Lecture Notes: A Helical Minibinder on a Glycosyl Transferase Family Protein

The target is a glycosyl transferase family protein from the Microgenomates group, and the chain used here may be one domain of it. Enzymes of this broad class transfer sugar units onto acceptor molecules. The binder is a minibinder of 86 residues. No laboratory measurement enters these notes: the structures and the binding outcomes are all computational predictions.

Target sequence: MNDPVGAKTLDIMAGAKNYNRWLFGQIRPWLVSPVAEVGAGTGTFVQMMSDLGLAVTAVDYNPQYLKVIQKNHSGISTLEMNLEKPWPAALRNKFSSVISLNVIEHITDDFQALANIFAMLRPSGRAVILVPAHGWAYGTLDKNLGHVRRYDAKSLTKLLESAGFTVTCVRYLNILGLIGWWVNGVLFRKPTIPTSQLRFFDFISPSFFSLEKYISLPIGLSLLAVARKP
Starting design: MELNFYALFLRNDEKYLFIRFKATEKMAKLLIEYAKFLAKEYNLEFDGLKIKEETYEKLYKKFDGNMPKKLTEEEYEKIKKEVEGQ

Here is the predicted structure of the unmutated complex.
């Protein structure tokens, strides 16, 4: 069914409540109904968007995740789709916003994935893309999660533009997380981040994030891009 | 917000790590506490230093940006001595 390491990582990341709330705050300004989340997983961000009264469609290729969402989030539309396959014409131009959080780094043809996200959007609609940052931070954690690559601001912008987007914002996020990722995945080549380290991270991160919002530095665990369909 | 400049040095018998960054004093305190926690978990010697802007810019240019660096022992000791002598 699912990768045991990937499933365990998703469970742990869902428990990083402070980080998830903070990340949601970074994407919230761009959310306009109807919204799709591609790679919705078990519905952490679907729940937050539903709580705001947004019209949300959860998109995933894994039917087990969609079943969890349907069980836990009545009234949420679900769609089983593969971003590597051509997007059906009937599903084009349907959404004002599309969110892709930690998805395209798993896809060999990330251009096709972004072309499909572009096709999903109405004219003037926006994609919010979050990906792992910095090629030099690629290590065993990435390999074990099935990451094909990590991105920098220039390469992601170029890729989004090639798919037809106008990129309006690109920024690095989560400097604390980068340190832990690099130490565990590159330096010590761990298969996962130990639970004690994640707990410590989640404990201190709210104070750090409250300050990080106001200071744009060209380094972080993740890269956030906001892009518009002309 | 006022930004200060910092260098972190982490090592054991095999690995010699150098990280530089700029941050507010409060951000730096949190980063350093997290780095100390990780160093303890992996039995790394840790040293973190506030540095002058001139030193930061010189090291930034030398290492082509913000990439954390794994160094040879010789490089590590040389850079650490330079930073400590500012």
């Amino acid at each position: 069914m699912n990768d045991p390491v990937g499933a365990k990582t998703l469970d742990i990341m869902a428990g990083a409540k402070n980080y998830n709330r903070w990340l949601f705050g970074q994407i919230r300004p761009w959310l306009v109904s109807p919204v799709a989340e591609v790679g919705a997983g078990t519905g952490t961000f679907v729940q937050m968007m539903s709580d705001l009264g947004l019209a949300v469609t959860a998109v995933d290729y894994n039917p087990q995740y969609l079943k969890v969402i349907q069980k836990n989030h009545s009234g949420i539309s679900t769609l089983e789709m593969n971003l590597e396959k051509p997007w059906p014409a009937a599903l084009r131009n349907k959404f004002s916003s599309v969110i892709s959080l930690n998805v395209i780094e798993h896809i060999t043809d990330d251009f096709q994935a972004l072309a499909n996200i572009f096709a999903m959007l109405r004219p003037s609609g926006r994609a919010v893309i979050l990906v792992p940052a910095h090629g030099w931070a690629y290590g065993t954690l990435d390999k074990n999660l099935g990451h094909v690559r990590r991105y920098d601001a220039k390469s992601l912008t170029k890729l989004l533009e090639s798919a037809g987007f106008t990129v309006t914002c690109v920024r690095y996020l989560n400097i604390l997380g980068l340190i832990g990722w690099w130490v565990n995945g590159v330096l010590f080549r761990k298969p996962t981040i130990p639970t004690s380290q994640l707990r410590f991270f989640d404990f201190i991160s709210p104070s750090f994030f409250s300050l990080e919002k106001y200071i744009s530095l060209p380094i972080g665990l993740s890269l956030l891009a906001v892009a518009r369909k002309p | 917000m006022e930004l200060n400049f910092y260098a972190l040095f982490l090592r054991n018998d095999e690995k010699y790590l150098f990280i530089r960054f700029k941050a507010t004093e409060k951000m730096a305190k949190l980063l350093i506490e997290y780095a100390k926690f990780l160093a303890k978990e992996y039995n790394l010697e840790f040293d973190g230093l506030k540095i002058k802007e001139e030193t930061y810019e010189k090291l930034y240019k030398k290492f082509d940006g913000n990439m954390p660096k794994k160094l040879t022992e010789e490089e590590y000791e040389k850079i650490k001595k330079e930073v400590e002598g500012q």

In the starting model, the binder laid its first helix across a largely greasy surface built from several target helices. Y34 sat deep in the contact, against the target's L176, I179, G180, F200, F201 and I204. Along the same helix, M27, L30 and L31 faced a patch around F208, while F37 and L38 reached Q197 and its neighbors. Y42, near the helix end, packed against V183, F188 and K190 and hydrogen-bonded to N184 and Q197. Loops and strands covered the edges: M1 and L3 near I215, K15 and L17 near L187, and N66, M67 and P68 near W136 and I219. Each trial below changed one or two residues of the current best design, called the parent.

Trial 1. It seems that the Y34L + L38M variant binds the target far less strongly than the parent, by prediction, so the parent stayed as it was. Both residues lie on helix 1. Y34 had packed among L176, I179, G180 and the target's phenylalanines, and L38 against I179, V183 and Q197. The variant's modelled pose was too uncertain to say what replaced those contacts. One plausible reason is that leucine lacks the aromatic ring Y34 offered to F200 and F201, though the pair was not separated.

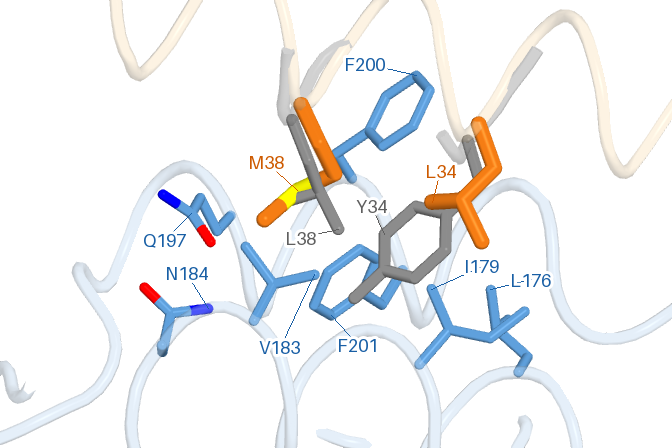
Y34L + L38M, with the old side chains in gray, the new ones in orange and target residues including L176, I179, V183, Q197, F200 and F201 in blue. Only one of the repeated predictions is pictured each time, with dashes for its possible hydrogen bonds; some don't hold up in repeat predictions, and the text doesn't count them.

Trial 2. Carrying K15R + F37S, the binder is predicted to bind worse than the parent, which was kept. In a loop, R15 still packed on the target's L187 and its side chain gained a hydrogen bond to that residue's backbone, but it lay near R189, which is also positive. On helix 1, F37 had covered Q197 and F200; S37 touched only F200, while the binder's E41 moved onto Q197. Serine is small and polar, so it probably covers F200 poorly, although K15R may have contributed.

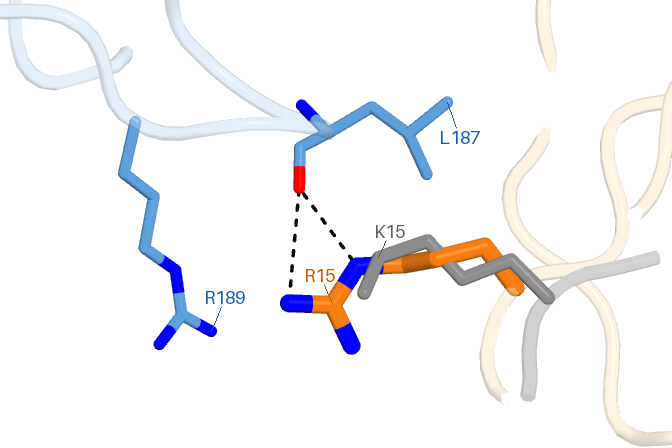
K15R beside the target's L187 and R189.

Trial 3. Here is the call for M27A + L31I: predicted binding is flat, and the parent was retained. Both positions are on helix 1. A27 lost F208 but kept L211 and I215, while I31 held L176 and F208 and added I175 and I215. The pose also shifted: N12 reached L187 and K15 reached W182, while L3 let go of I215 and K22 of L217. Isoleucine is as greasy as leucine and the same size, which may have helped offset the shorter alanine.

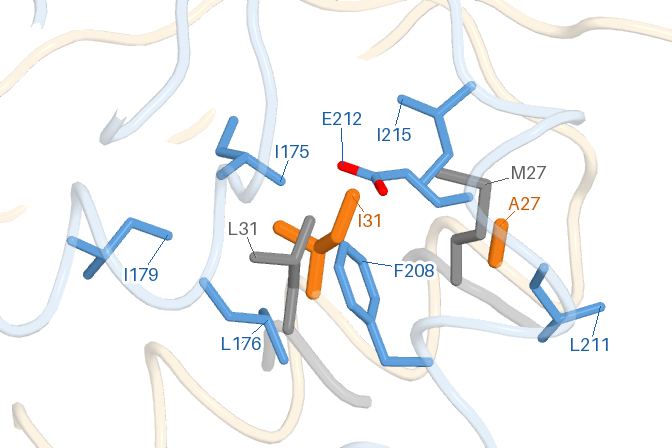
M27A + L31I, with target residues including I175, L176, F208, L211 and I215.

Trial 4. It seems that the L31K + E41R variant binds the target far less strongly than the parent, in the computed ranking, and it was dropped. L31 had packed on L176 and F208 from the middle of helix 1, while E41, further along, only grazed S196 and Q197. No reliable pose emerged for the variant, so its new contacts cannot be read. A likely contributor is the positive charge that lysine brings to a greasy patch, but E41R changed in the same step.

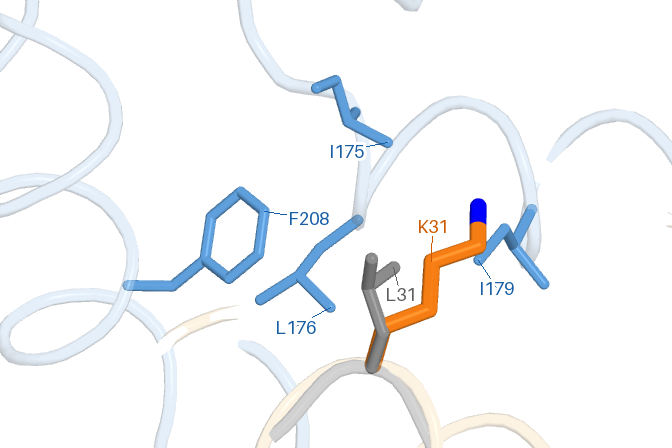
L31K laid onto the earlier design's pose, near the target's I175, L176, I179 and F208.

Trial 5. Carrying T24S, the binder is predicted to bind better than the parent, and it became the new parent. Residue 24 sits in a loop just before helix 1. The threonine had made only a glancing contact with the target's I215, and the serine made no lasting contact at all. The contacts therefore do not explain the gain. Since this was a single mutation, the predicted benefit does belong to it, even though its cause is unclear.

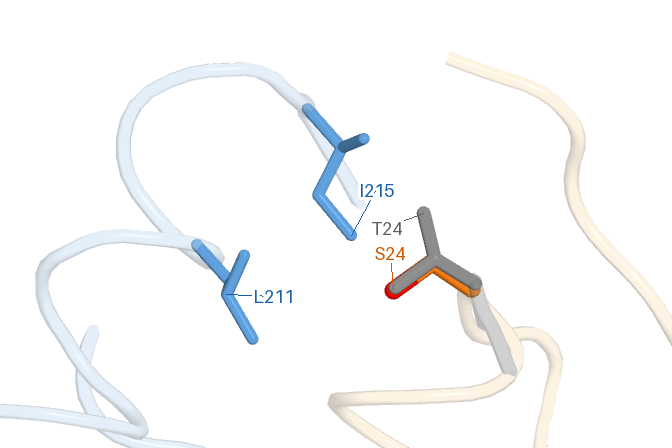
T24S, with the target's L211 and I215.

Trial 6. Here is the call for L31V + N66R: predicted binding is sharply down, and the T24S parent stayed. On helix 1, L31 had packed on I175, L176 and F208; V31 kept only L176. In a loop on the other side of the interface, N66 had packed on W136 and hydrogen-bonded to it, whereas R66 merely brushed K154. I19 and A23 picked up contacts with I179 and I215, but L3 lost I215. Valine's shorter side chain probably fills the patch less well, and R66 gave up W136; the trial cannot divide the blame.

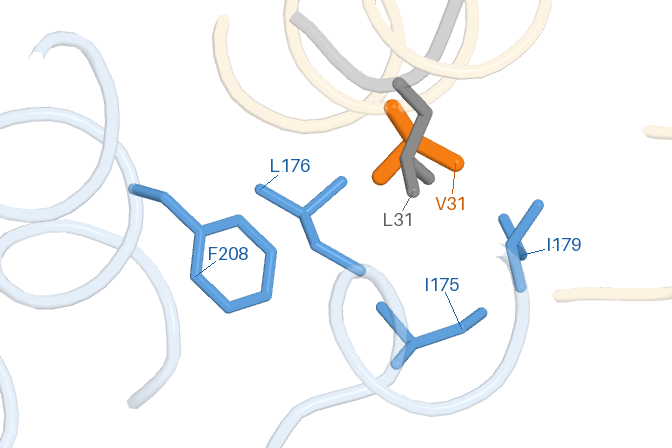
L31V, with the target's I175, L176, I179 and F208.

Trial 7. It seems that the F37W + L38I variant binds the target far less strongly than the parent, as modelled, so the parent was unchanged. These neighbors sit on helix 1. W37 kept Q197 and F200 but lost S196, while I38 kept V183 and lost both I179 and Q197. Away from the mutations, K70 left W182. The larger tryptophan may fit this spot poorly, even though it is aromatic like the residue it replaced, but L38I is an equally open suspect.

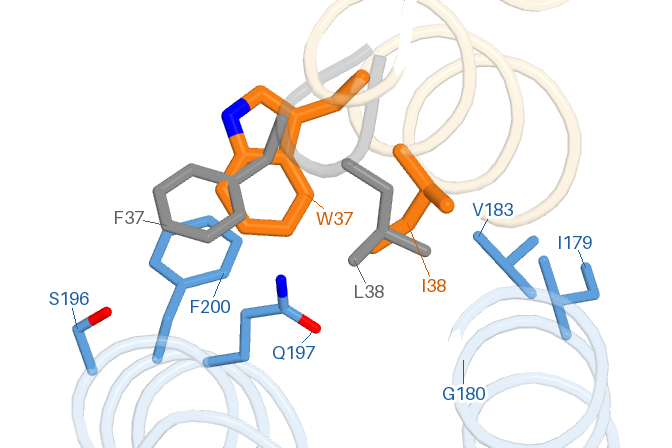
F37W + L38I, with target residues including I179, V183, S196, Q197 and F200.

Trial 8. Carrying E33Y + K70Y, the binder is predicted to bind worse than the parent, which was kept. On helix 1, E33 had only grazed F200, and Y33 packed on it firmly. On strand 4, K70 had packed on W182 and L187 near the like-charged R189; Y70 packed on W136 and W182 and hydrogen-bonded to W182 and to the backbone of W136. The pose shifted as well, costing L3 its contact with I215, K15 its contact with F188 and L31 its contact with F208. Those losses may have outweighed the new aromatic contacts.

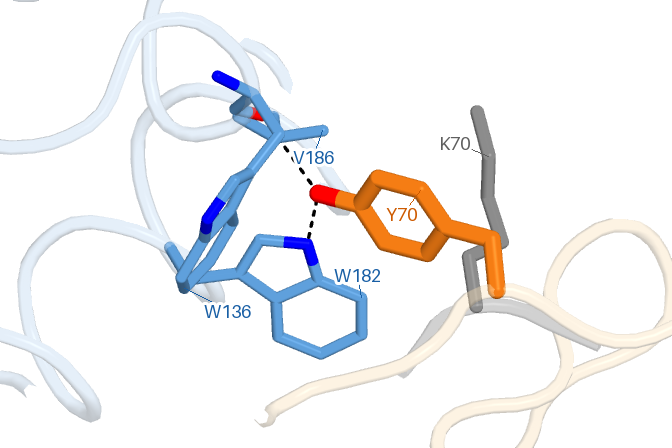
K70Y, with the old binder laid onto the new pose, near the target's W136, W182 and V186.

Trial 9. Here is the call for Y42E: predicted binding is down, and the parent was retained. Y42, toward the end of helix 1, had packed on V183, N184, F188 and K190 and hydrogen-bonded to N184 and Q197. E42 kept F188 and the hydrogen bond to Q197, and formed a salt bridge with K190. It lost V183 and N184, and nearby L38 also lost V183. As a single mutation, this isolates the position: the new salt bridge apparently did not make up for the lost aromatic ring.

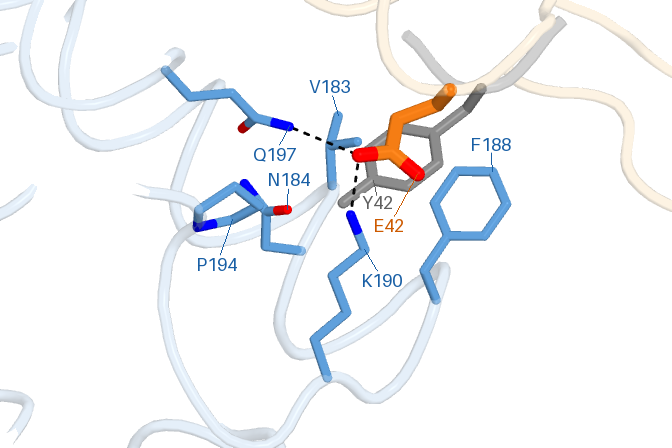
Y42E, with target residues including V183, N184, F188, K190 and Q197.

Trial 10. It seems that the L17V + Y60F variant binds the target more strongly than the parent, by prediction, and it was carried forward. On strand 2, L17 had packed on W182 in the parent; V17 packed on W182 and L187. Y60, on helix 2, made no lasting contact with the target, and neither did F60. The extra contact with L187 may account for part of the gain, since valine is still greasy. Any effect of Y60F would have to be indirect, and the contacts do not reveal one.

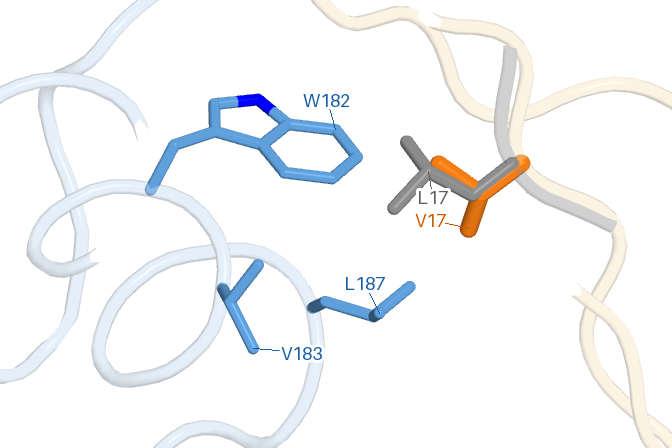
L17V, with the target's W182, V183 and L187.

Trial 11. Carrying M27E + F37T, the binder is predicted to bind worse than the parent, which stayed in place. M27 had packed on F208, L211, E212 and I215. E27 held L211 and I215 and its side chain hydrogen-bonded to the backbone of E212, but F208 was lost. T37 kept F200 without Q197. L31 gained I179 and E41 a hydrogen bond to Q197, while M1 and L3 both left I215 and M67 left I179. Putting a charge among greasy residues is a likely cost, shared in some unknown proportion with the loss of the F37 ring.

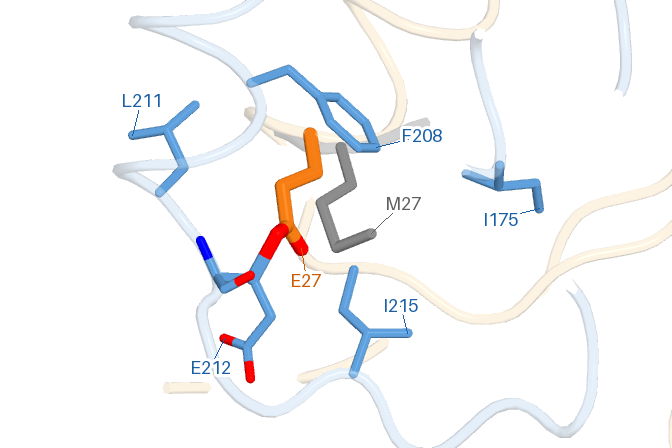
M27E, with target residues including F208, L211, E212 and I215.

Trial 12. Here is the call for L31S + E41K: predicted binding is down, and the parent was kept. L31 had packed on I175, L176 and F208, whereas S31 only grazed the last two. Further along helix 1, K41 turned a glancing contact into a hydrogen bond with S196. L3 lost I215, and M67 lost I175 and I179. Serine is probably too small and too polar for this greasy patch, and the new hydrogen bond did not rescue the pair.

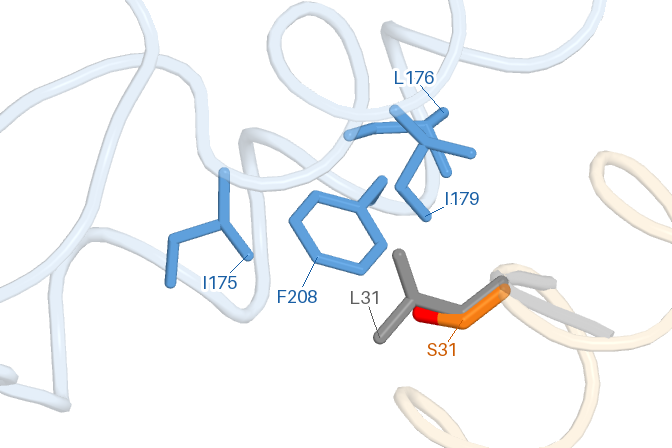
L31S, with the target's I175, L176, I179 and F208.

Trial 13. It seems that the N66Q + P68A variant binds the target more strongly than the parent, in the computed ranking, and it became the new parent. In the loop, Q66 still packed on W136 but lost the hydrogen bond that N66 had made to it. On strand 4, A68 kept W182 and gave up W136. Meanwhile M67, between them, packed on W136, and L31 gained I179. Perhaps the smaller alanine left W136 more open to greasy M67, but the two mutations were never tested apart.

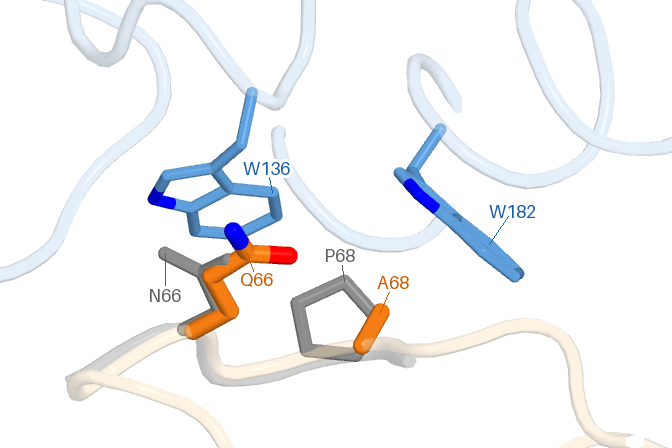
N66Q + P68A, with the target's W136 and W182.

Trial 14. Carrying M1E + L30A, the binder is predicted to bind worse than the parent, which was retained. M1, at the start of the chain, had packed on Y214 and I215; E1 held no lasting contact. On helix 1, L30 had packed on S207 and F208, while A30 only grazed L176 and F208. F37 also lost S196. Both changes removed greasy surface, which is a likely reason for the decline, though neither was isolated.

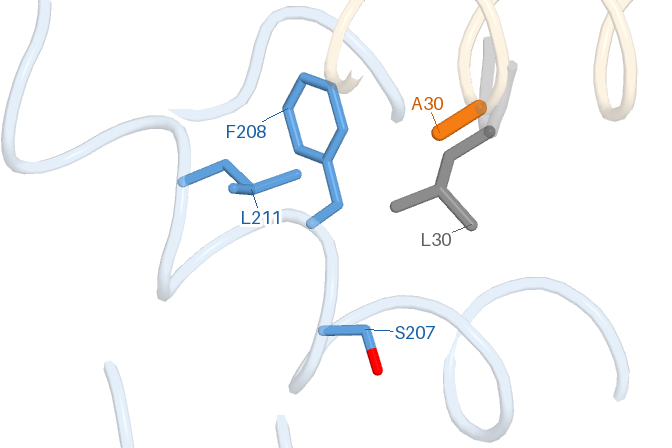
L30A, with the target's S207, F208 and L211.

Trial 15. Here is the call for L31I + Y34F: predicted binding is flat, and the parent was not replaced. I31 kept F208 but lost I175, L176 and I179. F34 kept L176, G180, F200 and F201 and lost I179 and I204. Despite those lost contacts, the prediction barely moved. Phenylalanine differs from tyrosine only by the missing hydroxyl, so the aromatic ring is probably what matters most at 34.

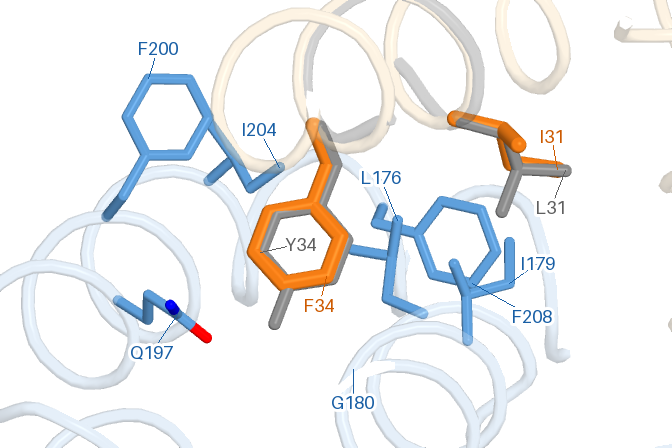
L31I + Y34F, with target residues including L176, I179, G180, F200, F201, I204 and F208.

The best design overall was therefore the parent left by trial 13. It carries T24S, L17V, Y60F, N66Q and P68A, and is predicted to bind far better than the starting design.

Final design: MELNFYALFLRNDEKYVFIRFKASEKMAKLLIEYAKFLAKEYNLEFDGLKIKEETYEKLFKKFDGQMAKKLTEEEYEKIKKEVEGQ

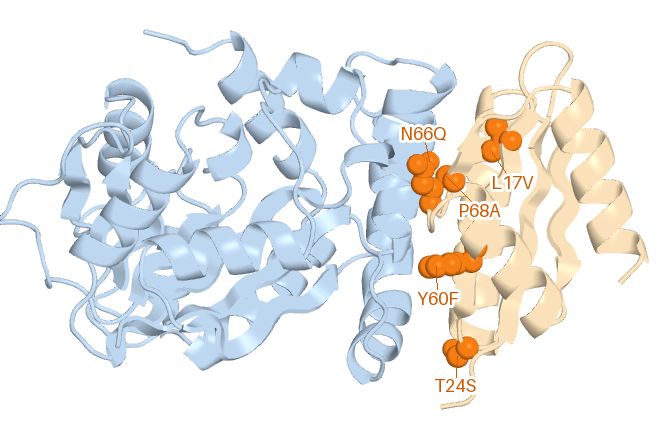
The whole final complex, target in pale blue and binder in pale orange, with the side chains that differ from the start as orange spheres.

What does this target want from a binder? The predictions favor a greasy helix with aromatic residues at chosen points. At 34 they favor an aromatic ring: phenylalanine was tolerated alongside L31I, while leucine appeared only in a pair that fell sharply. At 31, leucine or isoleucine looks suitable. Valine, serine and lysine all came with losses, though each had a partner mutation. At 37, phenylalanine is the safest choice, since serine, threonine and tryptophan all sat in weaker pairs. Leucine at 38 is likewise best kept, with methionine and isoleucine untested on their own.

Position 42 gives the clearest warning: tyrosine both packs and hydrogen-bonds there, and glutamate alone weakened the prediction. Around F208, L211 and I215, greasy side chains at 27 and 30 seem useful. Alanine at 27 was tolerated beside L31I, but a charge there is best avoided. A greasy residue at position 1 also looks sensible, on less certain evidence.

At the edges, the predictions favor valine at 17 against W182 and L187, and glutamine at 66 with alanine at 68, leaving M67 on W136. These came in pairs, so their separate shares are unknown. Serine at 24 helped by itself for reasons the contacts do not show. Finally, a new hydrogen bond or salt bridge should not be expected to repay lost greasy or aromatic packing: trials 8, 9, 11 and 12 all gained polar contacts and still declined.